Target, a DUF1801 domain-containing protein from Maritimibacter: MAGKAETDDMKALAQRLVAIIHAALPDATLGQKWNAPSFAVAGRDLITLNLPPKGGQVRVIFHRGAKAKDTDTGARLIDEPEGRLTWPSDQRAIACFKLGEDIDGDWLSRVCQNWVRAAALG
Starting binder, 77 residues: DNDEEFEDMLEVMMFMFFMEFMEMMKEYAKEIAKNGGGNSELTEIIVMEMIREAREMFENLVRQLRRILRRHRARNQ

This is the structural model for those sequences.
């Protein structure tokens, strides 16, 4: 388990990520899902943060909500040519942001915008 | 690193399942509070539907975890 000081660093990293995502998605609604920040568009949560109990990183989870049917055919919801996302399935992707690393805000902004646009079309 | 990506996928899948499961439980608790007070037959119907939905969620989680495990093993061969 992460100690108290690392837990505070995790929260600070999450707050920086939230700020970047919110700026990229001004029409999204920021809420909380199980004490983790979550961005909804048109009433559907699409981007949710995960703060692992062991610490070390904050994850940004791209998804289409709890009830959306998902697949694993290789037809990923967006193109992400830098290969920085990990894909559990076609419509769930993970970006990992480690403590102490600089955040590539331009990349994160583009991925968020591409995700929301793709999710709206489906 | 394949092992790190696999661990990330497993932890995220479990986190998403927990979040979805707890949201479902909250909705059924609201339904029971709204419609089930003093009416044991209606409460039982709501609980049975909750159990059915939970079973479906768990079965889906198991299928997804098996798929991710198979992909990981294939990548390490």
């Amino acid at each position: 388990m992460a100690g108290k000081a690392e837990t505070d660093d995790m929260k600070a990293l999450a707050q920086r990520l939230v700020a970047i995502i919110h700026a990229a998605l001004p029409d999204a609604t920021l809420g909380q899902k199980w004490n983790a920040p979550s961005f909804a568009v048109a009433g559907r949560d699409l981007i949710t943060l995960n703060l692992p109990p062991k610490g070390g990183q904050v994850r940004v989870i791209f998804h289409r909500g709890a009830k959306a049917k998902d697949t694993d055919t290789g037809a990923r919801l967006i193109d992400e040519p830098e290969g920085r996302l990990t894909w559990p399935s076609d419509q769930r992707a993970i970006a990992c942001f480690k403590l102490g690393e600089d955040i590539d805000g331009d990349w994160l902004s583009r991925v968020c915008q591409n995700w929301v646009r793709a999710a709206a079309l489906g | 690193d394949n092992d790190e990506e696999f661990e990330d996928m497993l932890e995220v899948m479990m986190f998403m399942f927990f979040m979805e499961f707890m949201e479902m439980m909250k909705e059924y608790a609201k339904e029971i509070a709204k419609n089930g007070g003093g009416n044991s037959e209606l409460t039982e119907i709501i609980v049975m539907e909750m159990i059915r939905e939970a079973r479906e969620m768990f079965e889906n989680l198991v299928r997804q975890l098996r798929r991710i495990l198979r992909r990981h093993r294939a990548r390490n061969q």

The binder lays its first helix across target strands and nearby loops, while its second helix reaches a loop at the edge. This target surface is rich in positive charge: K33, K54, R59, R92 and K98. Among those charges lie greasy or aromatic patches, chiefly W34, I61 and I94, with P88 in a loop. D72 is the one acidic residue at the site. The starting binder answers with acids E4, D8, E11 and E20, greasy V12, F15, M16 and M19, and two arginines, R67 and R71, near target D72. Every structure and every effect on binding described here is computed, and none has been tested at the bench.

Each variant is built on the baseline, the best design so far. Its replacements are kept only if it becomes the new baseline.

What do D8M, M19H and E23Q, made together, do to the binder's affinity for the target?
Result: They lower it, by prediction. In the baseline, D8 hydrogen-bonds to target Q57 and forms a salt bridge with target R59, M19 packs against target K33 and W34, and E23 only grazes that pair. The variant has no reliably modeled placement, so its new contacts can't be read. A likely factor is that methionine at 8 has no charge to offer R59. The baseline stays.

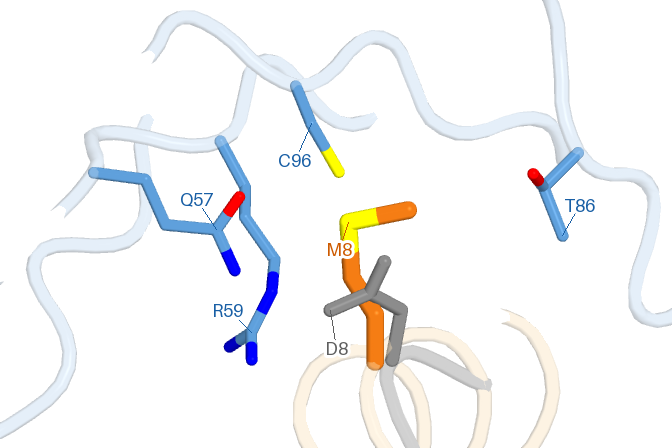
The D8M replacement in orange over the old side chain in gray, with target Q57, R59, T86 and C96 in blue. The close-ups each come from a single predicted structure, whose polar contacts are dashed; the text counts only contacts that most of the models share.

Do V12A, R67F and R71P cost us anything in binding to the target?
Result: Yes, the predicted loss is large. V12 packs on target I61 and I94. R67 and R71 both form salt bridges with target D72, and R71 also hydrogen-bonds to the backbone of target W87 and P88. Again the modeled placement is too uncertain to read. Losing both positive charges near D72 probably hurts, though the three replacements can't be separated. The baseline stays.

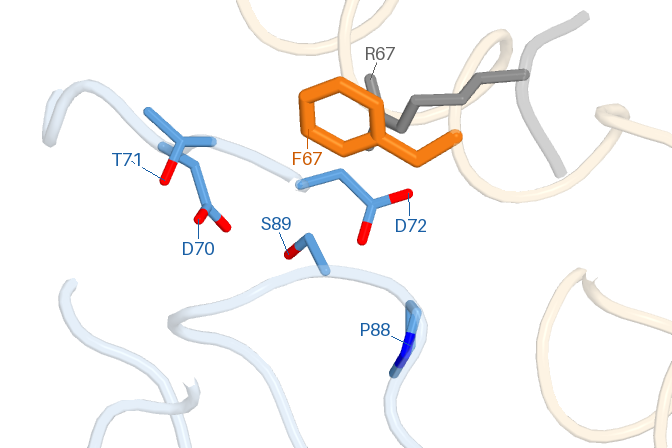
R67F beside target D70, T71, D72, P88 and S89.

Describe the predicted binding consequence of the M24I variant.
Result: None. M24, on the first helix, has no lasting contact with the target in the baseline. In the variant the binder sits differently, and I24 packs against target M1 and K54. One greasy side chain has taken the place of another, which may be why so little changes. The baseline stays.

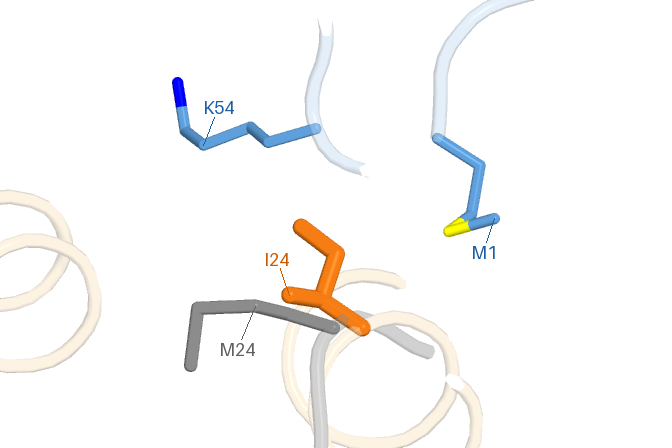
M24I near target M1 and K54, with the old binder laid onto the new pose.

Tell me whether E44R leaves the binder binding the target better or worse than the running best.
Result: Better, by prediction. Position 44 is on the second helix and touches nothing on the target, before or after. The one contact gained is elsewhere: binder E23 now forms a salt bridge with target K33. How a charge reversal at 44 would bring that about isn't clear from the contacts. E44R is carried forward in the new baseline.

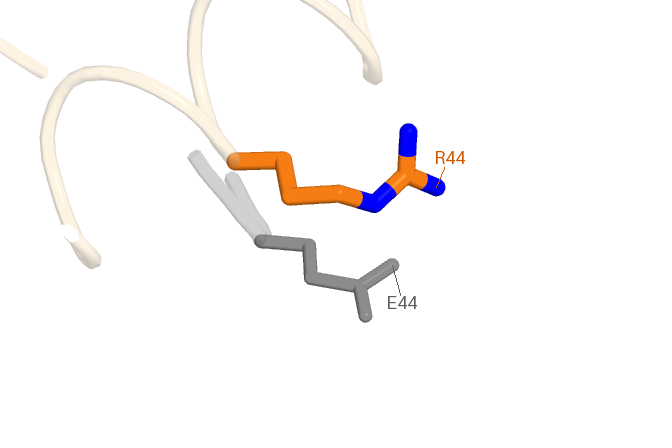
E44R on the second helix, with no target residue close enough to be drawn.

If M9H, M14I and M22R went into the binder, would the complex with the target be more or less stable?
Result: More stable, according to the model. M9 packs on target T86 and P88; H9 keeps both, adds W87 and hydrogen-bonds to T86. Position 14 has no steady target contact either way, and R22 still packs on target W34, as M22 did. Elsewhere, binder E7 pairs with target K54 and F15 reaches W34. Histidine's polar ring may suit T86, but the gain belongs to the set. All three replacements join the baseline.

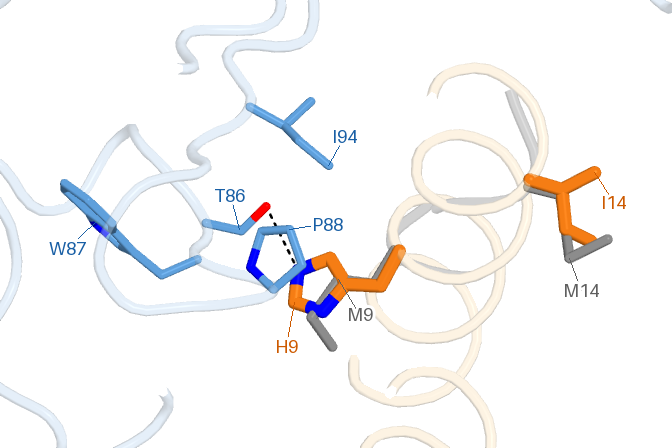
M9H and M14I near target T86, W87, P88 and I94.

What do E4R, E11D and R67E do to the binder's affinity for the target?
Result: They lower it, the model predicts. E4 gives up its salt bridge with target K98, and R4 hydrogen-bonds to target Q57 instead. D11 still pairs with target R59 but no longer with K54. At 67, an arginine that paired with target D72 becomes a glutamate beside it. Like charges repel, so that last change is a plausible contributor. The baseline stays.

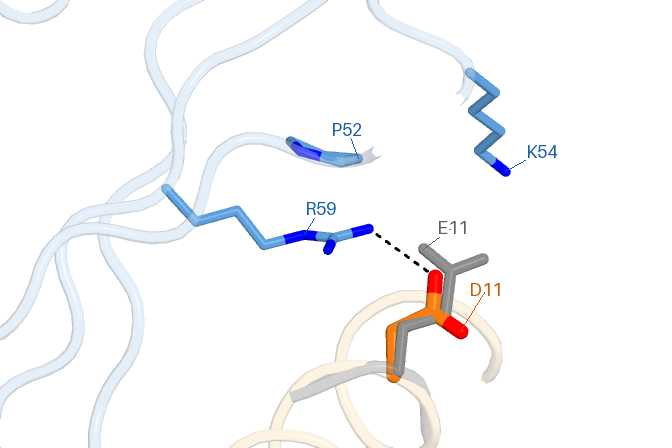
E11D beside target P52, K54 and R59.

Do M19L, E23H and R71L cost us anything in binding to the target?
Result: Yes, a great deal of binding is predicted to be lost. The binder settles into a different pose. M19 had packed on target K33 and W34, but L19 has no lasting contact. E23 had paired with K33, while H23 packs on target M1. R71, which only brushed target W87 and P88 in this baseline, becomes a leucine that touches nothing steadily. Losing the acid that faced K33 may contribute. The baseline stays.

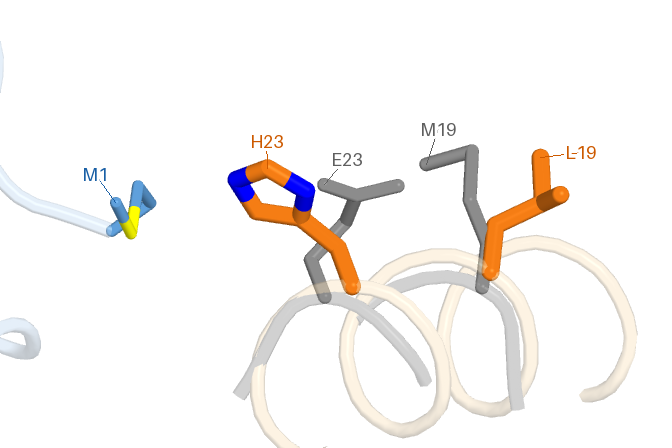
M19L and E23H near target M1, with the old binder laid onto the new pose.

Describe the predicted binding consequence of the F15S, M16D and R22Y variant.
Result: Decline, and a steep one. F15 packs on target W34, T48, N50 and I61; S15 keeps only a hydrogen bond to N50. M16 packs on target I61, H63 and R92; D16 gains a salt bridge with R92 but leaves the other two. Y22 still packs on W34, and binder M13 loses P88 and R92. The new polar contacts probably don't repay the lost greasy packing. The baseline stays.

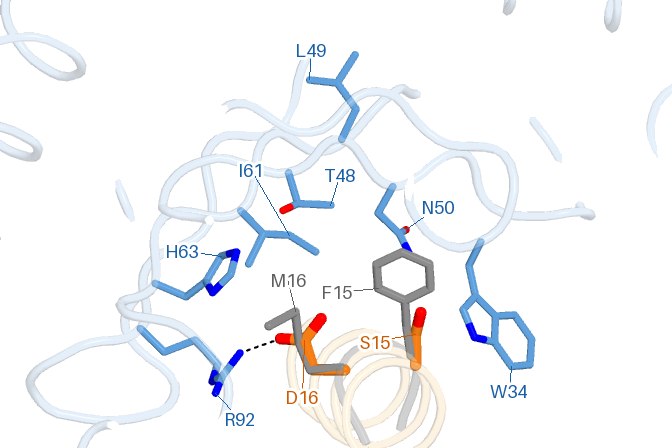
F15S and M16D among target W34, T48, L49, N50, I61, H63 and R92.

Tell me whether E4D, E11K and F15Y leave the binder binding the target better or worse than the running best.
Result: Far worse, by prediction. In the baseline, E4 pairs with target K98, E11 pairs with target K54 and R59, and F15 packs on target W34, T48, N50 and I61. The variant's placement isn't dependable enough to show what replaces them. Lysine at 11 would bring positive charge towards two positive residues, a likely part of the trouble. The baseline stays.

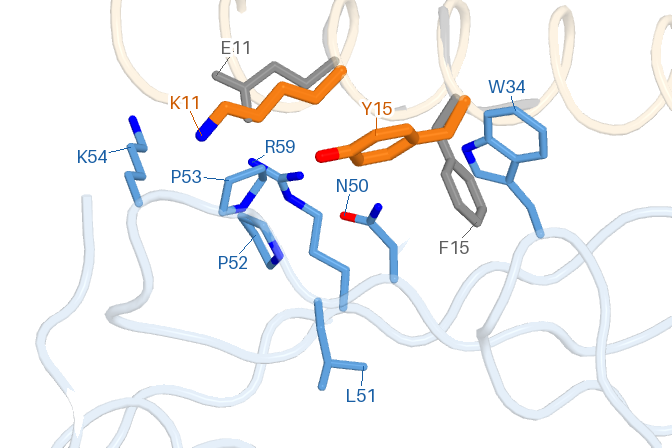
F15Y and E11K with target W34, N50, L51, P52, P53, K54 and R59.

If E4K, H9N and R67Q went into the binder, would the complex with the target be more or less stable?
Result: About equally stable, as modeled. K4 swaps the salt bridge with target K98 for a hydrogen bond to target Q57. N9 keeps target P88 but loses T86 and W87, and Q67 only skims target D72. Binder V12 gains packing on target R59, which may offset some of this. The baseline stays.

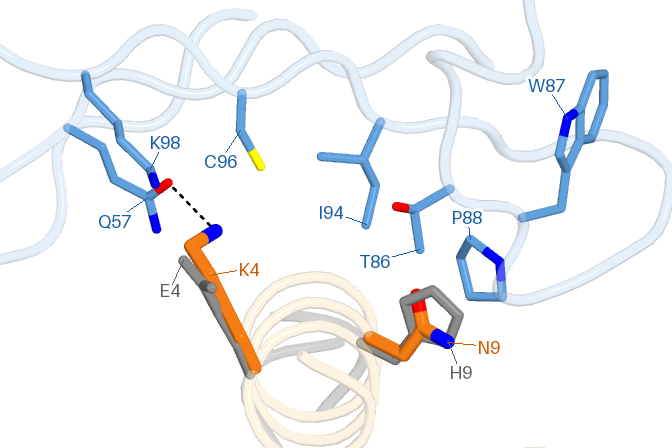
H9N and E4K near target Q57, T86, W87, P88, I94, C96 and K98.

What do E4G, F15V and R22V do to the binder's affinity for the target?
Result: Nothing meaningful; predicted affinity holds steady. G4 has no steady contact, V15 just grazes target W34 and N50, and V22 just grazes W34. Binder E11 also loses its salt bridge with target K54. So many thinner contacts would suggest a loss, and the contacts don't explain why none is predicted. The baseline stays.

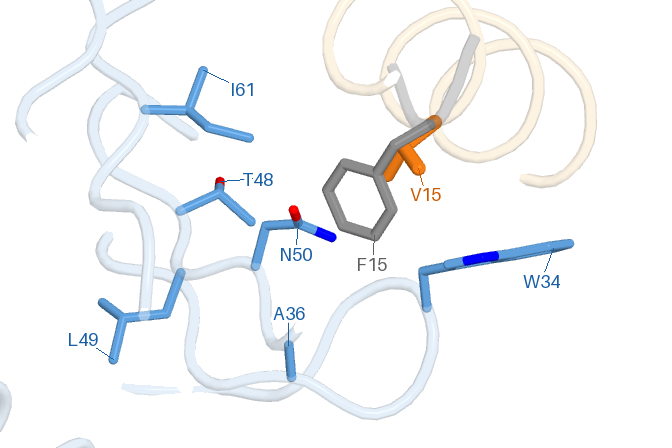
F15V among target W34, A36, T48, L49, N50 and I61.

Do E11D, E23D and R71E cost us anything in binding to the target?
Result: Yes, with a large predicted loss. The pose changes, and the acids find new partners: D11 pairs with target R92 instead of K54 and R59, while D23 pairs with R59 instead of K33. E71 has no steady contact. Aspartate keeps the charge but is shorter than glutamate, which may upset the original pairing. The baseline stays.

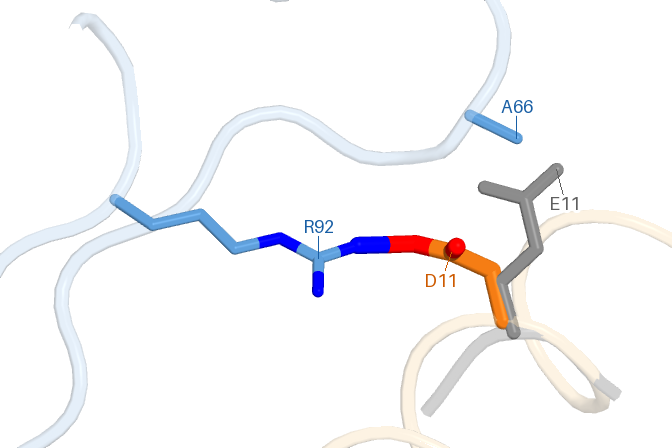
E11D near target A66 and R92, with the old binder laid onto the new pose.

Describe the predicted binding consequence of the H9V variant.
Result: None. V9 keeps its packing on target P88 but loses T86, hydrogen bond included, and W87. Binder M13 also lets go of target R92. Valine can pack but has no polar group in its side chain, so the hydrogen bond to T86 seems dispensable. The baseline stays.

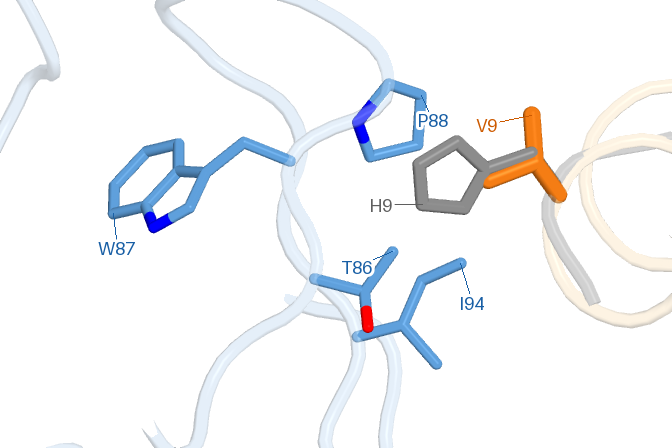
H9V beside target T86, W87, P88 and I94.

Tell me whether E4Q, D8Q and E20L leave the binder binding the target better or worse than the running best.
Result: Far worse, by prediction. Salt bridges with target K98, R59 and R92 all disappear. Q4 has no steady contact; Q8 packs on target R59 and I94 and hydrogen-bonds to T86; L20 packs on target G65 and A66. Binder V12 gains R59, but E11 loses its packing there and F18 loses W34. Removing three negative charges from a positive surface is the likeliest reason. The baseline stays.

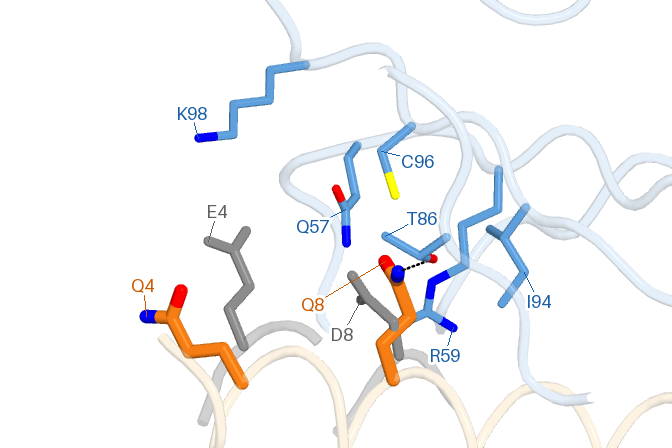
D8Q and E4Q near target Q57, R59, T86, I94, C96 and K98.

If M16L, E53H and Q64D went into the binder, would the complex with the target be more or less stable?
Result: More stable, the model predicts. L16 packs on target I61, H63 and R92, just as M16 did. H53 touches nothing, and D64 loses a faint contact with R92. Three salt bridges also drop out: binder E11 with target K54, E20 with R92, and E23 with K33. The contacts therefore don't account for the gain. All three replacements join the baseline.

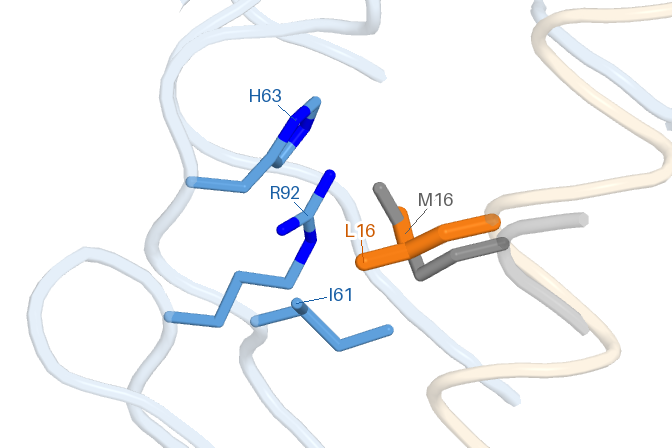
M16L against target I61, H63 and R92.

What do V12A, E23M and R67G do to the binder's affinity for the target?
Result: They lower it sharply, by prediction. V12 had packed on target I61 and I94, E23 on target K33, and R67 had paired with target D72 and hydrogen-bonded to the backbone of P88. None of the three new residues makes a steady contact, the pose shifts, and binder F18 loses W34. Alanine and glycine are probably too small to fill in. The baseline stays.

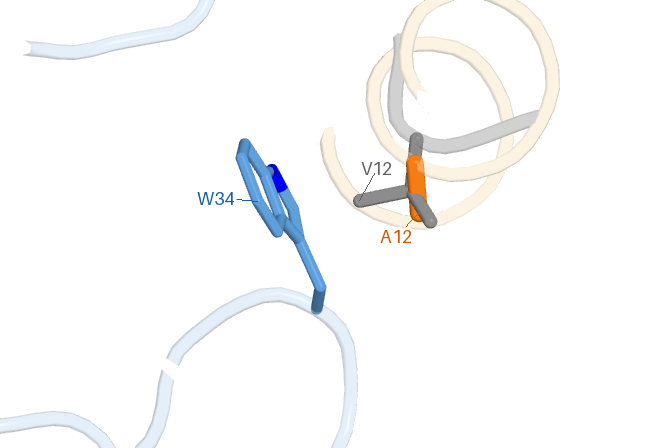
V12A near target W34, with the old binder laid onto the new pose.

Does M19R cost us anything in binding to the target?
Result: No cost; predicted binding holds. R19 still packs on target W34 and T48, pairs with target D45, and hydrogen-bonds to S38 and the backbone of K33. Its own backbone also hydrogen-bonds to W34. Against that, binder F15 and F18 lose W34, and E23 loses K33. New polar contacts may roughly balance the lost packing. The baseline stays.

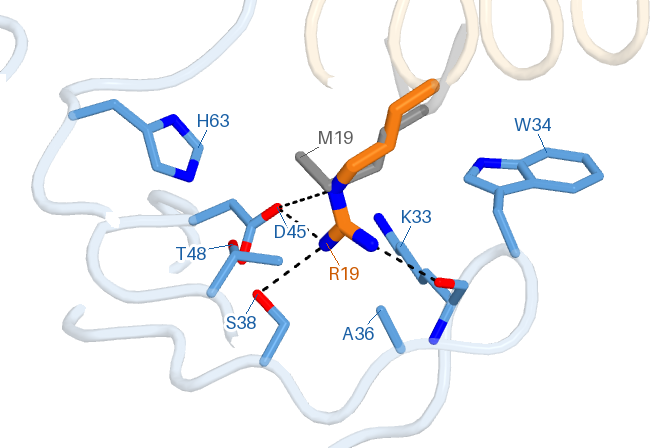
M19R among target K33, W34, A36, S38, D45, T48 and H63.

The best design is therefore the baseline set by M16L, E53H and Q64D, which also carries E44R, M9H, M14I and M22R. It is predicted to bind far better than the starting binder.
Final binder: DNDEEFEDHLEVMIFLFFMEFREMMKEYAKEIAKNGGGNSELTRIIVMEMIRHAREMFENLVRDLRRILRRHRARNQ

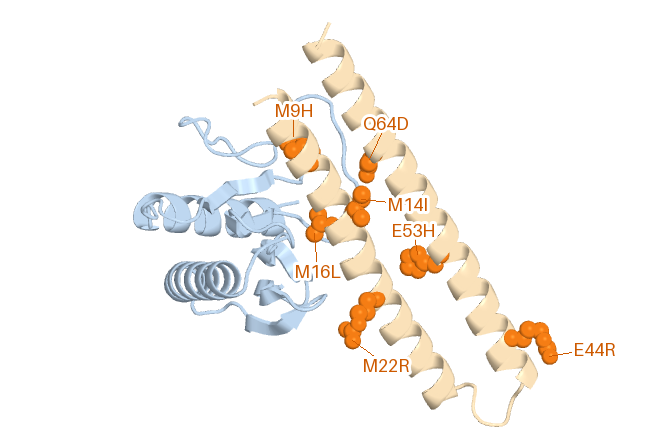
The whole final complex, with the target pale blue, the binder pale orange and the changed side chains as orange spheres.

What does this target want from a binder? The predictions favor a first helix that sets acids against the positive surface and greasy side chains between them. D8, facing target Q57 and R59, and E11, facing R59, look worth keeping: every variant that replaced either one lost binding, though always alongside other replacements. E4 pairs with target K98 but seems less critical, since lysine and glycine there each sat in variants that held steady.

Among the greasy positions, V12 fits target I61 and I94, and both variants with alanine there fell far. Position 16 wants a greasy side chain such as leucine; aspartate appeared in a steep loss. F15 covers target W34, T48, N50 and I61, yet valine was tolerated in one mixed variant. Position 9 is forgiving, since valine alone held steady, and so is 19, where arginine alone did too.

On the second helix, arginine at 67 suits target D72. Glutamine there sat in a variant that held, while phenylalanine, glutamate and glycine sat in losing ones. R71 is best left alone, with the same caution about mixed variants. Above all, the predictions advise against stripping several acids at once, putting positive charge at 11, or putting negative charge beside D72.